# Sequence changes in a 69-residue minibinder against Glucose-inhibited division protein B

Arg25 of the target is the most distinctive residue of this site: a long, positively charged side chain on a strand that is otherwise largely hydrophobic, running from Phe19 through Leu21, Val22, Val23 and Val24. The target is Glucose-inhibited division protein B from Chloroflexota, possibly one domain of it. No binding was measured: both the structures and the outcomes below were computed by a structure prediction model.

Target sequence: MYTGRAEDLARGKDLRDGFDLVVVRALAKLPLLLELGLPFCKTGANLVALKHAGDGSEQDEAANALSELNGFIERISTVQLDGLTDDRVVISVKKMASTPARYPRAVGVPRKRPL

Starting binder sequence: MLDRLAALLDRLGSPSVILAYKRDDDKPQIEVFAIDADDEEIDDLRLSMSAIADEFRELFDALADELRQ

Co-folded model of the target and the binder:
Amino acid sequence: MYTGRAEDLARGKDLRDGFDLVVVRALAKLPLLLELGLPFCKTGANLVALKHAGDGSEQDEAANALSELNGFIERISTVQLDGLTDDRVVISVKKMASTPARYPRAVGVPRKRPL
Amino acid sequence: MLDRLAALLDRLGSPSVILAYKRDDDKPQIEVFAIDADDEEIDDLRLSMSAIADEFRELFDALADELRQ
Repeated sequence: MYTGRAEDLARGKDLRDGFDLVVVRALAKLPLLLELGLPFCKTGANLVALKHAGDGSEQDEAANALSELNGFIERISTVQLDGLTDDRVVISVKKMASTPARYPRAVGVPRKRPL
Repeated sequence: MLDRLAALLDRLGSPSVILAYKRDDDKPQIEVFAIDADDEEIDDLRLSMSAIADEFRELFDALADELRQ
């Protein structure tokens, strides 16, 4: 387990672009999850986000982030946890090209000003 | 497979988390990056991951293969 902010860790040579799958769970909107997670992915690998089901606007909300981060949503699936009434969605995003060097932005910026 | 992913992630508790999986010929590795977590939450997450690491590794390996297709 690494110590530090995801924004800083994703710039490290040993970690950036180094992973075959990135799974993100957070109580945050998709653009934040994409900016923090996609830099860890190898090109061609996927980021998988687990979120509470929203009003179905996740793709529209993330359109700019996907374009800026070179991600492409391949699938949005609804899943149900045993004993819970809340639906969850799993969003699979393929990394189509390398993440531009400017991302992730400085610590705190992705949360305060999501793409 | 996605239902099992959701259940395993729910068992990790409350901290926001990035789980990064790297396939290795000898030993697949999962790195954990906590988002906005304090030291106690990081310690709790580390323990929770240790307890179920084999399940995550198996699931992540299968999921990575499926998505590559």

In the starting model, the binder's first strand (Val17 to Tyr21) paired through its backbone with the target strand at Asp20 to Arg25. Its second strand (Glu31 to Ala34) lay near the target's N-terminus. Two binder helices flanked these strands, the first placing Leu2, Ala6 and Leu9 against the target, the second Phe60, Leu63 and Leu67. Each trial below was compared with the parent, meaning the best design up to that point.

## 1. Trial 1: binder positions 18 and 21

The mutations were leucine in place of Ile18 and tryptophan in place of Tyr21, both on the binder's first strand. When they were put into the binder, predicted affinity for the target held, and the parent was kept.

Ile18 had rested on target Val24, Leu36 and Phe40. Leucine kept all three and added Val22. Tyr21 had paired through its backbone with target Asp20 and Leu21 and covered Leu21 with its ring; tryptophan did the same and also reached Asp20. The likely reason for the level result is that each replacement was of the same kind as the original, hydrophobic for hydrophobic and aromatic for aromatic.

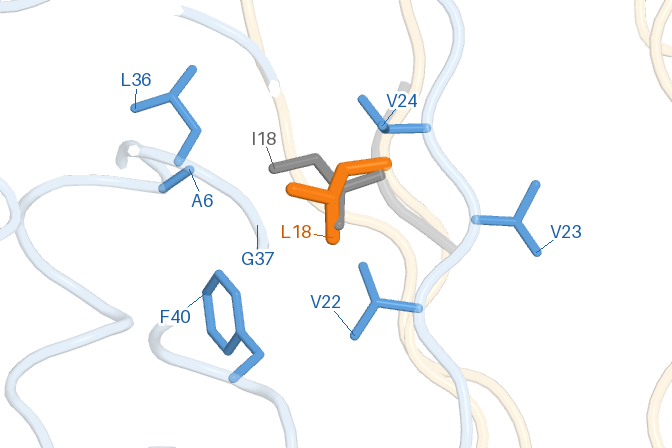
Close-up of leucine in place of binder Ile18 (old side chain gray, new one orange), with target residues including Val22, Val24, Leu36 and Phe40 in blue. In every panel, a dashed line is a polar contact in that particular model; the text goes by what most predictions agree on, which may be fewer bonds.

## 2. Trial 2: binder positions 9 and 31

The mutations were glutamate in place of Leu9, on the first helix, and isoleucine in place of Glu31, on the second strand. For binding to the target, the pair was predicted to be harmful, and the parent was kept.

Leu9 had sat against target Val23 and Leu50, while its backbone hydrogen-bonded to Arg25. Glutamate formed a salt bridge with Arg25 but lost both the Val23 contact and that backbone hydrogen bond. Isoleucine at position 31 touched the same target residues as before, Tyr2 and Phe19. A plausible reason for the drop is that a charged group suits the hydrophobic surface of Val23 and Leu50 poorly, even with Arg25 nearby, though the two mutations were not separated.

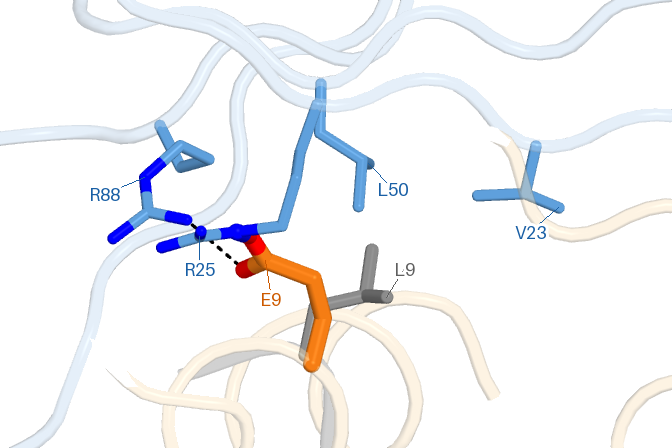
Close-up of glutamate in place of binder Leu9, with target residues Val23, Arg25, Leu50 and Arg88.

## 3. Trial 3: binder positions 19 and 31

The mutations were methionine in place of Leu19, on the first strand, and isoleucine in place of Glu31 once more. By the model's reckoning, this variant was as good a binder as the parent, which was kept.

Position 19 met the target through its backbone, paired with target Val23, and methionine left that pairing intact. Isoleucine 31 again lay against target Tyr2 and Phe19. Nearby, binder Phe33 lost its contacts with target Tyr2 and Leu15, while binder Ile42 gained one with Thr3. The level result probably reflects the similar, uncharged character of leucine and methionine, with the main contacts at both positions retained.

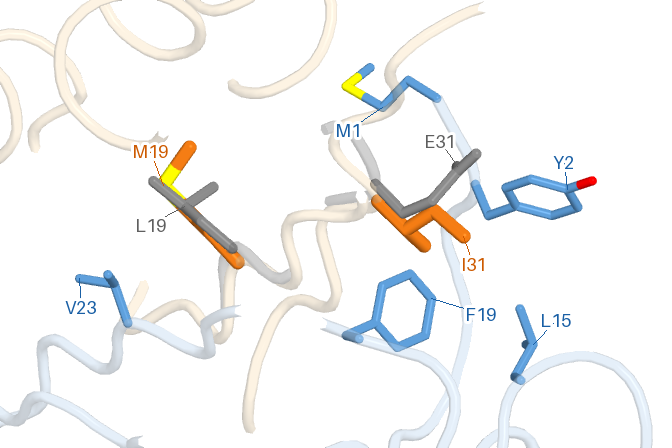
Close-up of isoleucine in place of binder Glu31 and methionine in place of binder Leu19, with target residues Met1, Tyr2, Leu15, Phe19 and Val23.

## 4. Trial 4: binder positions 3 and 9

The mutations were lysine in place of Asp3 and methionine in place of Leu9, both on the first helix. When they were put into the binder, predicted affinity for the target held, and the parent was kept.

Asp3 had made only slight contact with target Val79, Gln80 and Leu81. Lysine rested on Val79 and formed a salt bridge with target Asp82, a sensible match of opposite charges that brought no predicted gain. Methionine at position 9 kept Leu9's contacts with target Val23 and Leu50 and its backbone hydrogen bond to Arg25, and also touched the Arg25 side chain. Methionine, like leucine, is hydrophobic, which may be why this position accepted it.

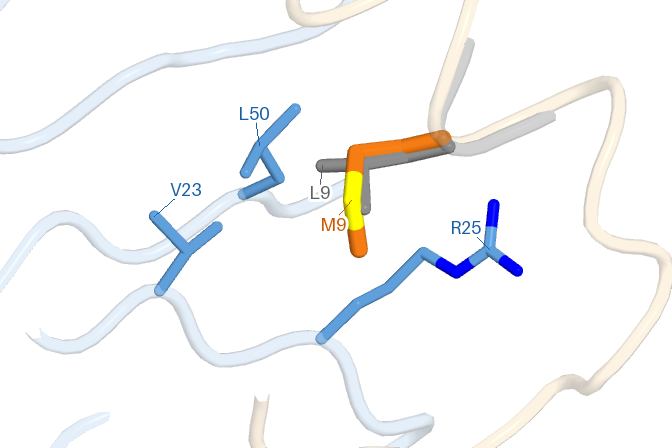
Close-up of methionine in place of binder Leu9, with target residues Val23, Arg25 and Leu50.

## 5. Trial 5: binder positions 3 and 10

The mutations were glycine in place of Asp3 and valine in place of Asp10, both on the first helix. For binding to the target, the pair was predicted to be inconsequential, and the parent was kept.

Glycine made the same sort of slight contact with target Val79 and Leu81 that Asp3 had made. Asp10 had lain against target Leu81; valine only grazed Arg25, Leu50 and Leu81. The level result suggests that neither aspartate contributed much in the parent, where neither formed a salt bridge with the target.

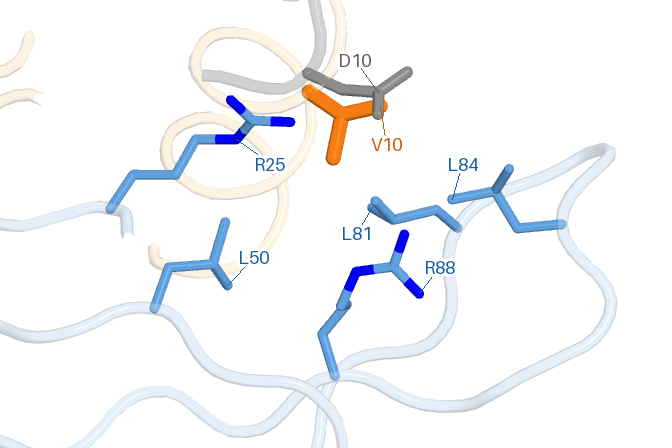
Close-up of valine in place of binder Asp10, with target residues Arg25, Leu50, Leu81, Leu84 and Arg88.

## 6. Trial 6: binder positions 3 and 66

The mutations were phenylalanine in place of Asp3, on the first helix, and glutamine in place of Glu66, on the second. By the model's reckoning, this variant was as good a binder as the parent, which was kept.

Phenylalanine covered target Val79, Gln80 and Leu81, which Asp3 had only grazed. Glu66 had come loosely near target Arg75, and glutamine, which carries no charge, lost even that. Elsewhere, binder Ala6 lost its contact with target Leu50. The new aromatic contact did not translate into a predicted gain, and the contacts do not show why.

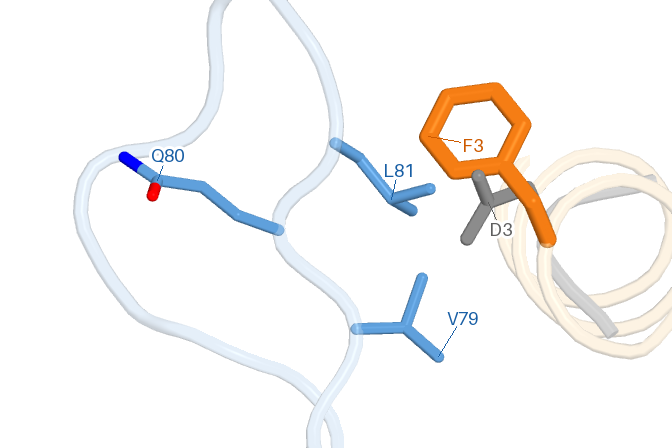
Close-up of phenylalanine in place of binder Asp3, with target residues Val79, Gln80 and Leu81.

## 7. Trial 7: binder positions 7 and 19

The mutations were proline in place of Ala7, on the first helix, and methionine in place of Leu19, on the first strand. When they were put into the binder, predicted affinity for the target held, and the parent was kept.

Ala7 had only brushed target Leu81, and proline lost that contact. Methionine 19 again kept its backbone pairing with target Val23. Around them, binder Leu9 moved from Val23 to Arg25, while binder Leu5 took up contact with Val23. With so little at stake at position 7 and the pairing at 19 intact, a level result is unsurprising.

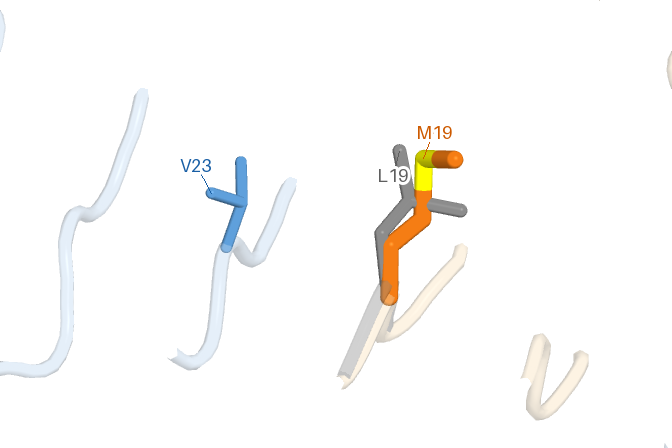
Close-up of methionine in place of binder Leu19, with target residue Val23.

## 8. Trial 8: binder positions 16 and 64

The mutations were aspartate in place of Ser16, in the loop before the first strand, and phenylalanine in place of Ala64, on the second helix. For binding to the target, the pair was predicted to be beneficial, and this variant became the new parent.

Ser16 had rested on target Ala26. Aspartate kept that contact and added a side-chain hydrogen bond to the backbone of target Leu27. Ala64 had made slight contact with target Asp20 and Leu21, whereas phenylalanine lay firmly against Asp20. Both positions gained contact, probably because both new side chains are larger, but the trial does not show which one mattered more.

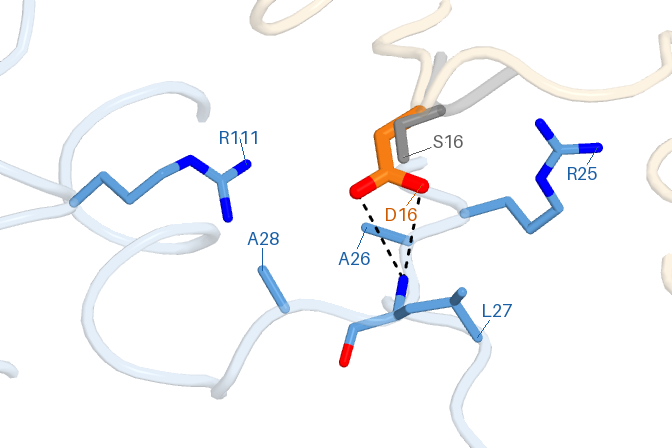
Close-up of aspartate in place of binder Ser16, with target residues Arg25, Ala26, Leu27, Ala28 and Arg111.

## 9. Trial 9: binder positions 12 and 23

The mutations were phenylalanine in place of Leu12, on the first helix, and lysine in place of Arg23, in the loop after the first strand. By the model's reckoning, this variant was a weaker binder than the parent, which was kept.

Lysine 23 preserved the backbone hydrogen bond that Arg23 had made to target Asp20, as well as the positive charge. Leu12 had lightly touched target Arg25, and phenylalanine no longer did; binder Val17 also lost its contact with Arg25. These small losses do not fully explain the decline.

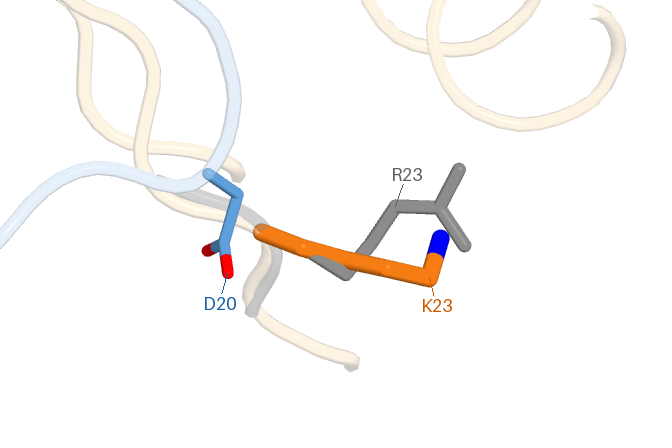
Close-up of lysine in place of binder Arg23, with target residue Asp20.

## 10. Trial 10: binder positions 20 and 35

The mutations were tyrosine in place of Ala20, on the first strand, and leucine in place of Ile35, in the loop after the second. When they were put into the binder, predicted affinity for the target fell, and the parent was kept.

Ala20 had lain against target Phe19. Tyrosine kept that contact and added Val22 and Phe40. Ile35 had rested on target Leu36, and leucine lost it. Several hydrophobic contacts elsewhere also went: binder Leu2 with Val79, Leu5 with Val23, and Ile18 with Phe40. Tyrosine is far bulkier than alanine, so its gains may have come at its neighbors' expense, though the change at position 35 may share the blame.

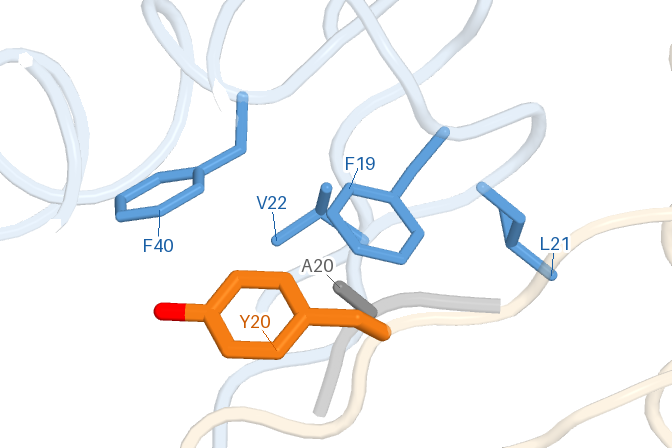
Close-up of tyrosine in place of binder Ala20, with target residues Phe19, Leu21, Val22 and Phe40.

## 11. Trial 11: binder positions 31 and 52

The mutations were serine in place of Glu31, on the second strand, and leucine in place of Ile52, on the second helix. For binding to the target, the pair was predicted to be beneficial, and this variant became the new parent.

In the parent, Glu31 had touched target Met1, Tyr2 and Phe19, with a side-chain hydrogen bond to the backbone of Tyr2. Serine kept that hydrogen bond and the contacts with Tyr2 and Phe19, giving up only Met1. Position 52 had no lasting contact with the target before or after. Serine may suit this place because it can hydrogen-bond without setting a charge beside aromatic residues, but a contribution from position 52 cannot be excluded.

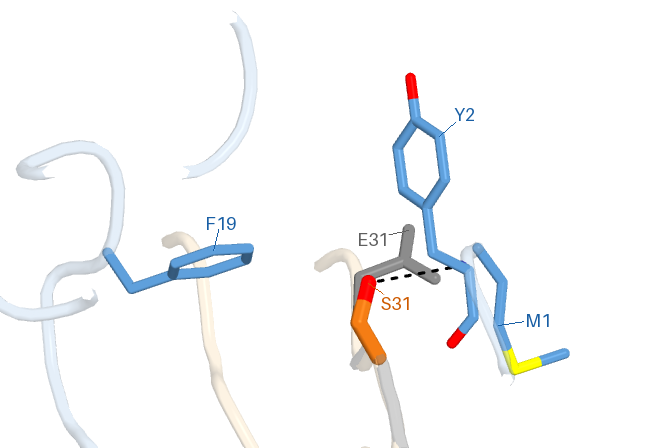
Close-up of serine in place of binder Glu31, with target residues Met1, Tyr2 and Phe19.

## 12. Trial 12: binder positions 32, 50 and 60

The mutations were threonine in place of Val32, on the second strand, with glutamate in place of Ser50 and methionine in place of Phe60, both on the second helix. By the model's reckoning, this variant was a stronger binder than the parent, and it took the parent's place.

Threonine, close to valine in size, kept the backbone pairing with target Tyr2 and Gly4. Position 50 did not meet the target in either design. Methionine 60 covered the same residues as Phe60, target Leu21 and Val23, and the neighboring binder Phe64 now reached Leu21 as well. That one added contact is a thin explanation for the gain, and the three mutations were not separated.

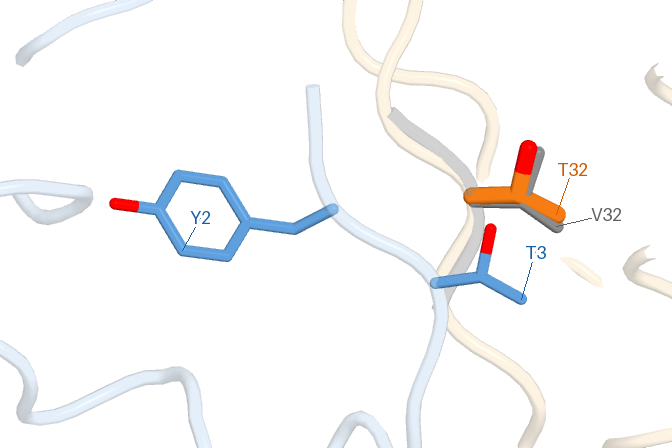
Close-up of threonine in place of binder Val32, with target residues Tyr2 and Thr3.

## 13. Trial 13: binder positions 19 and 32

The mutations were phenylalanine in place of Leu19, on the first strand, and tyrosine in place of Thr32, on the second. When they were put into the binder, predicted affinity for the target fell sharply, and the parent was kept.

Phenylalanine 19 kept its backbone pairing with target Val23 and added side-chain contact there. Tyrosine 32 touched target Met1 and Thr3 but kept pairing only with Tyr2, losing Gly4. Binder Leu2 and Leu5 also lost their contacts with Val79 and Val23. Two large aromatic rings may have been too bulky for these paired strands, though the trial cannot say which did the harm.

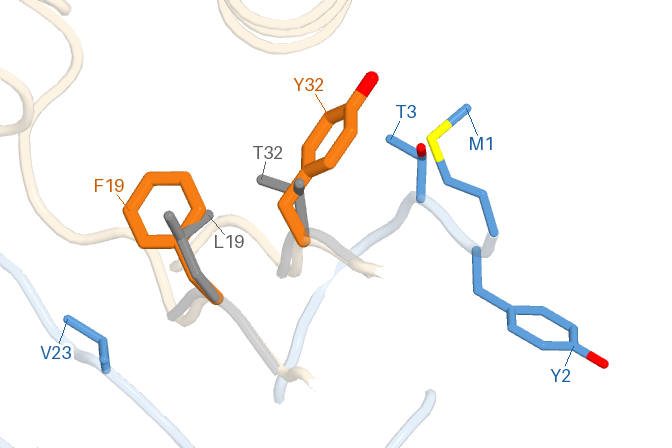
Close-up of tyrosine in place of binder Thr32 and phenylalanine in place of binder Leu19, with target residues Met1, Tyr2, Thr3 and Val23.

## 14. Trial 14: binder positions 7 and 34

The mutations were arginine in place of Ala7, on the first helix, and glycine in place of Ala34, on the second strand. For binding to the target, the pair was predicted to be beneficial, and this variant became the new parent.

Ala7 had no lasting contact in the parent; arginine lay against target Leu81. Glycine 34 kept the backbone pairing with target Gly4 and Ala6. There were losses too: binder Phe33 left target Phe19, and the Arg46 side chain gave up its hydrogen bond to the backbone of Thr3. Arginine's length probably let it reach a surface that alanine could not, but the share owed to glycine is unknown.

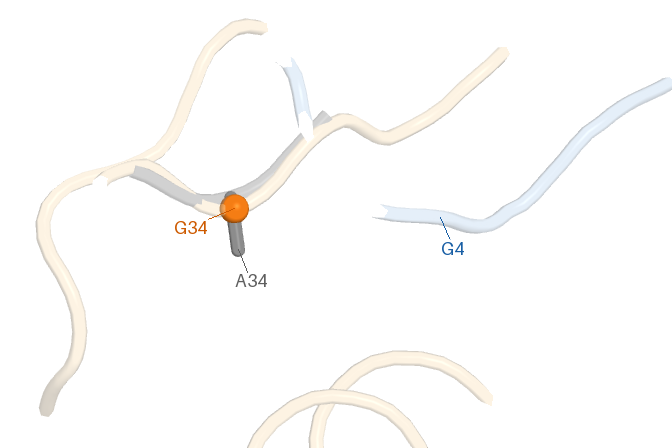
Close-up of glycine in place of binder Ala34, with target residue Gly4.

## 15. Trial 15: binder positions 30 and 63

The mutations were leucine in place of Ile30, on the second strand, and aspartate in place of Leu63, on the second helix. By the model's reckoning, this variant was a far weaker binder than the parent, which was kept.

Leu63 had covered target Leu21; aspartate held no lasting contact. Ile30 had only grazed target Met1, and leucine lost that. The whole binder also shifted on the target, and contacts of binder Leu2 with Val79, Leu9 with Leu50 and Pro15 with Arg25 disappeared. A negative charge is a poor substitute for a hydrophobic side chain facing Leu21, which probably contributed, although position 30 changed as well.

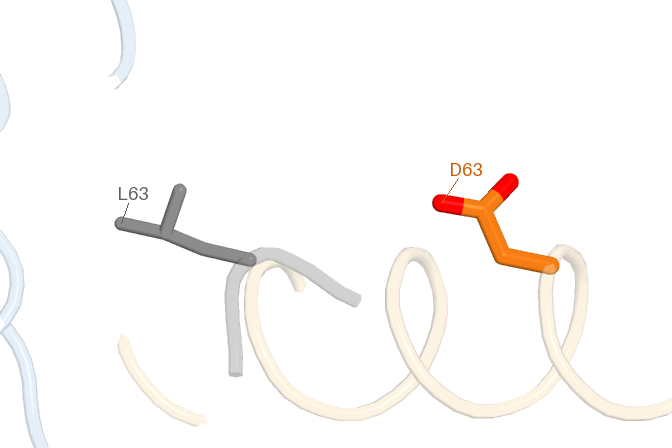
Close-up of aspartate in place of binder Leu63, with the old binder laid onto the new pose and no target residue close enough to be drawn.

## 16. Trial 16: binder positions 2, 30 and 46

The mutations were histidine in place of Leu2, on the first helix, arginine in place of Ile30, on the second strand, and glycine in place of Arg46, on the second helix. When they were put into the binder, predicted affinity for the target fell sharply, and the parent was kept.

Histidine still lay against target Val79 and Val90, as Leu2 had. Arginine 30 made only slight contact with Met1 and Tyr2. Glycine 46, with no side chain to extend, nearly lost target Thr3. Histidine is more polar than leucine and so a poorer partner for two valines, which may be part of the reason, but the contacts alone do not account for so large a fall.

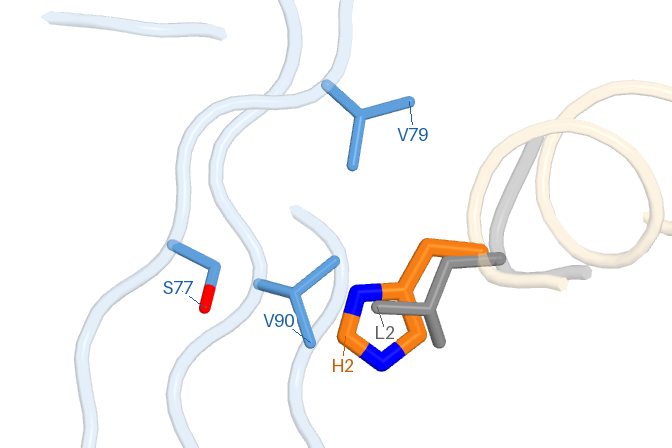
Close-up of histidine in place of binder Leu2, with target residues Ser77, Val79 and Val90.

## 17. The best design

The best design overall was the parent set in trial 14, which combined the mutations of trials 8, 11, 12 and 14. It was predicted to bind far better than the starting design, and its interface was modelled with confidence.

Final binder sequence: MLDRLARLLDRLGSPDVILAYKRDDDKPQISTFGIDADDEEIDDLRLSMEALADEFRELMDALFDELRQ

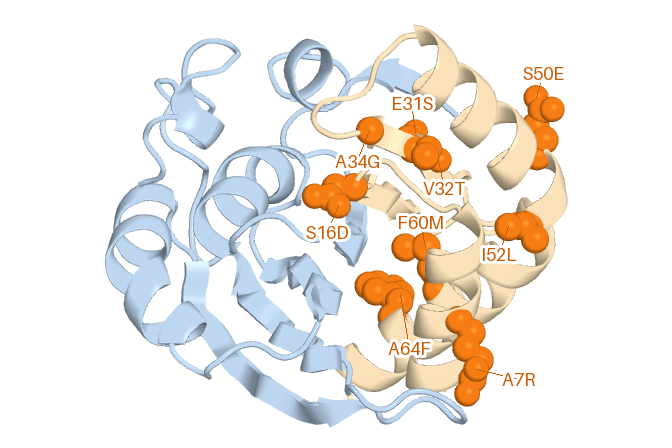
The whole final complex, with the target pale blue, the binder pale orange, and the side chains that differ from the starting design shown as orange spheres.

## 18. What this target wants from a binder

The predictions favored a binder whose two strands pair with the target through their backbones: positions 17, 19 and 21 with target Asp20 to Arg25, and positions 32 and 34 with Tyr2, Gly4 and Ala6. Position 19 accepted leucine or methionine. Threonine at 32 and glycine at 34 arrived in improved designs, while the joint switch to phenylalanine at 19 and tyrosine at 32 was strongly disfavored.

Around the strands, the model favored hydrophobic side chains: leucine or isoleucine at 18 for Val24, Leu36 and Phe40; leucine or methionine at 9 for Val23 and Leu50; and methionine at 60, leucine at 63 and phenylalanine at 64 around Leu21. Acidic residues at 9 and 63 accompanied losses and are best avoided, though each was tested alongside another mutation. Tyrosine at 20 and histidine at 2 carry the same caution.

Polar groups appeared useful where they met exposed target backbone, as with aspartate at 16 near Leu27 and serine at 31 near Tyr2. Extra charge or contact at the rim was less dependable: at position 3, lysine, glycine and phenylalanine all left the prediction level, and valine could replace Asp10. Arginine at 7, against Leu81, came with a gain, but its own share is unproven.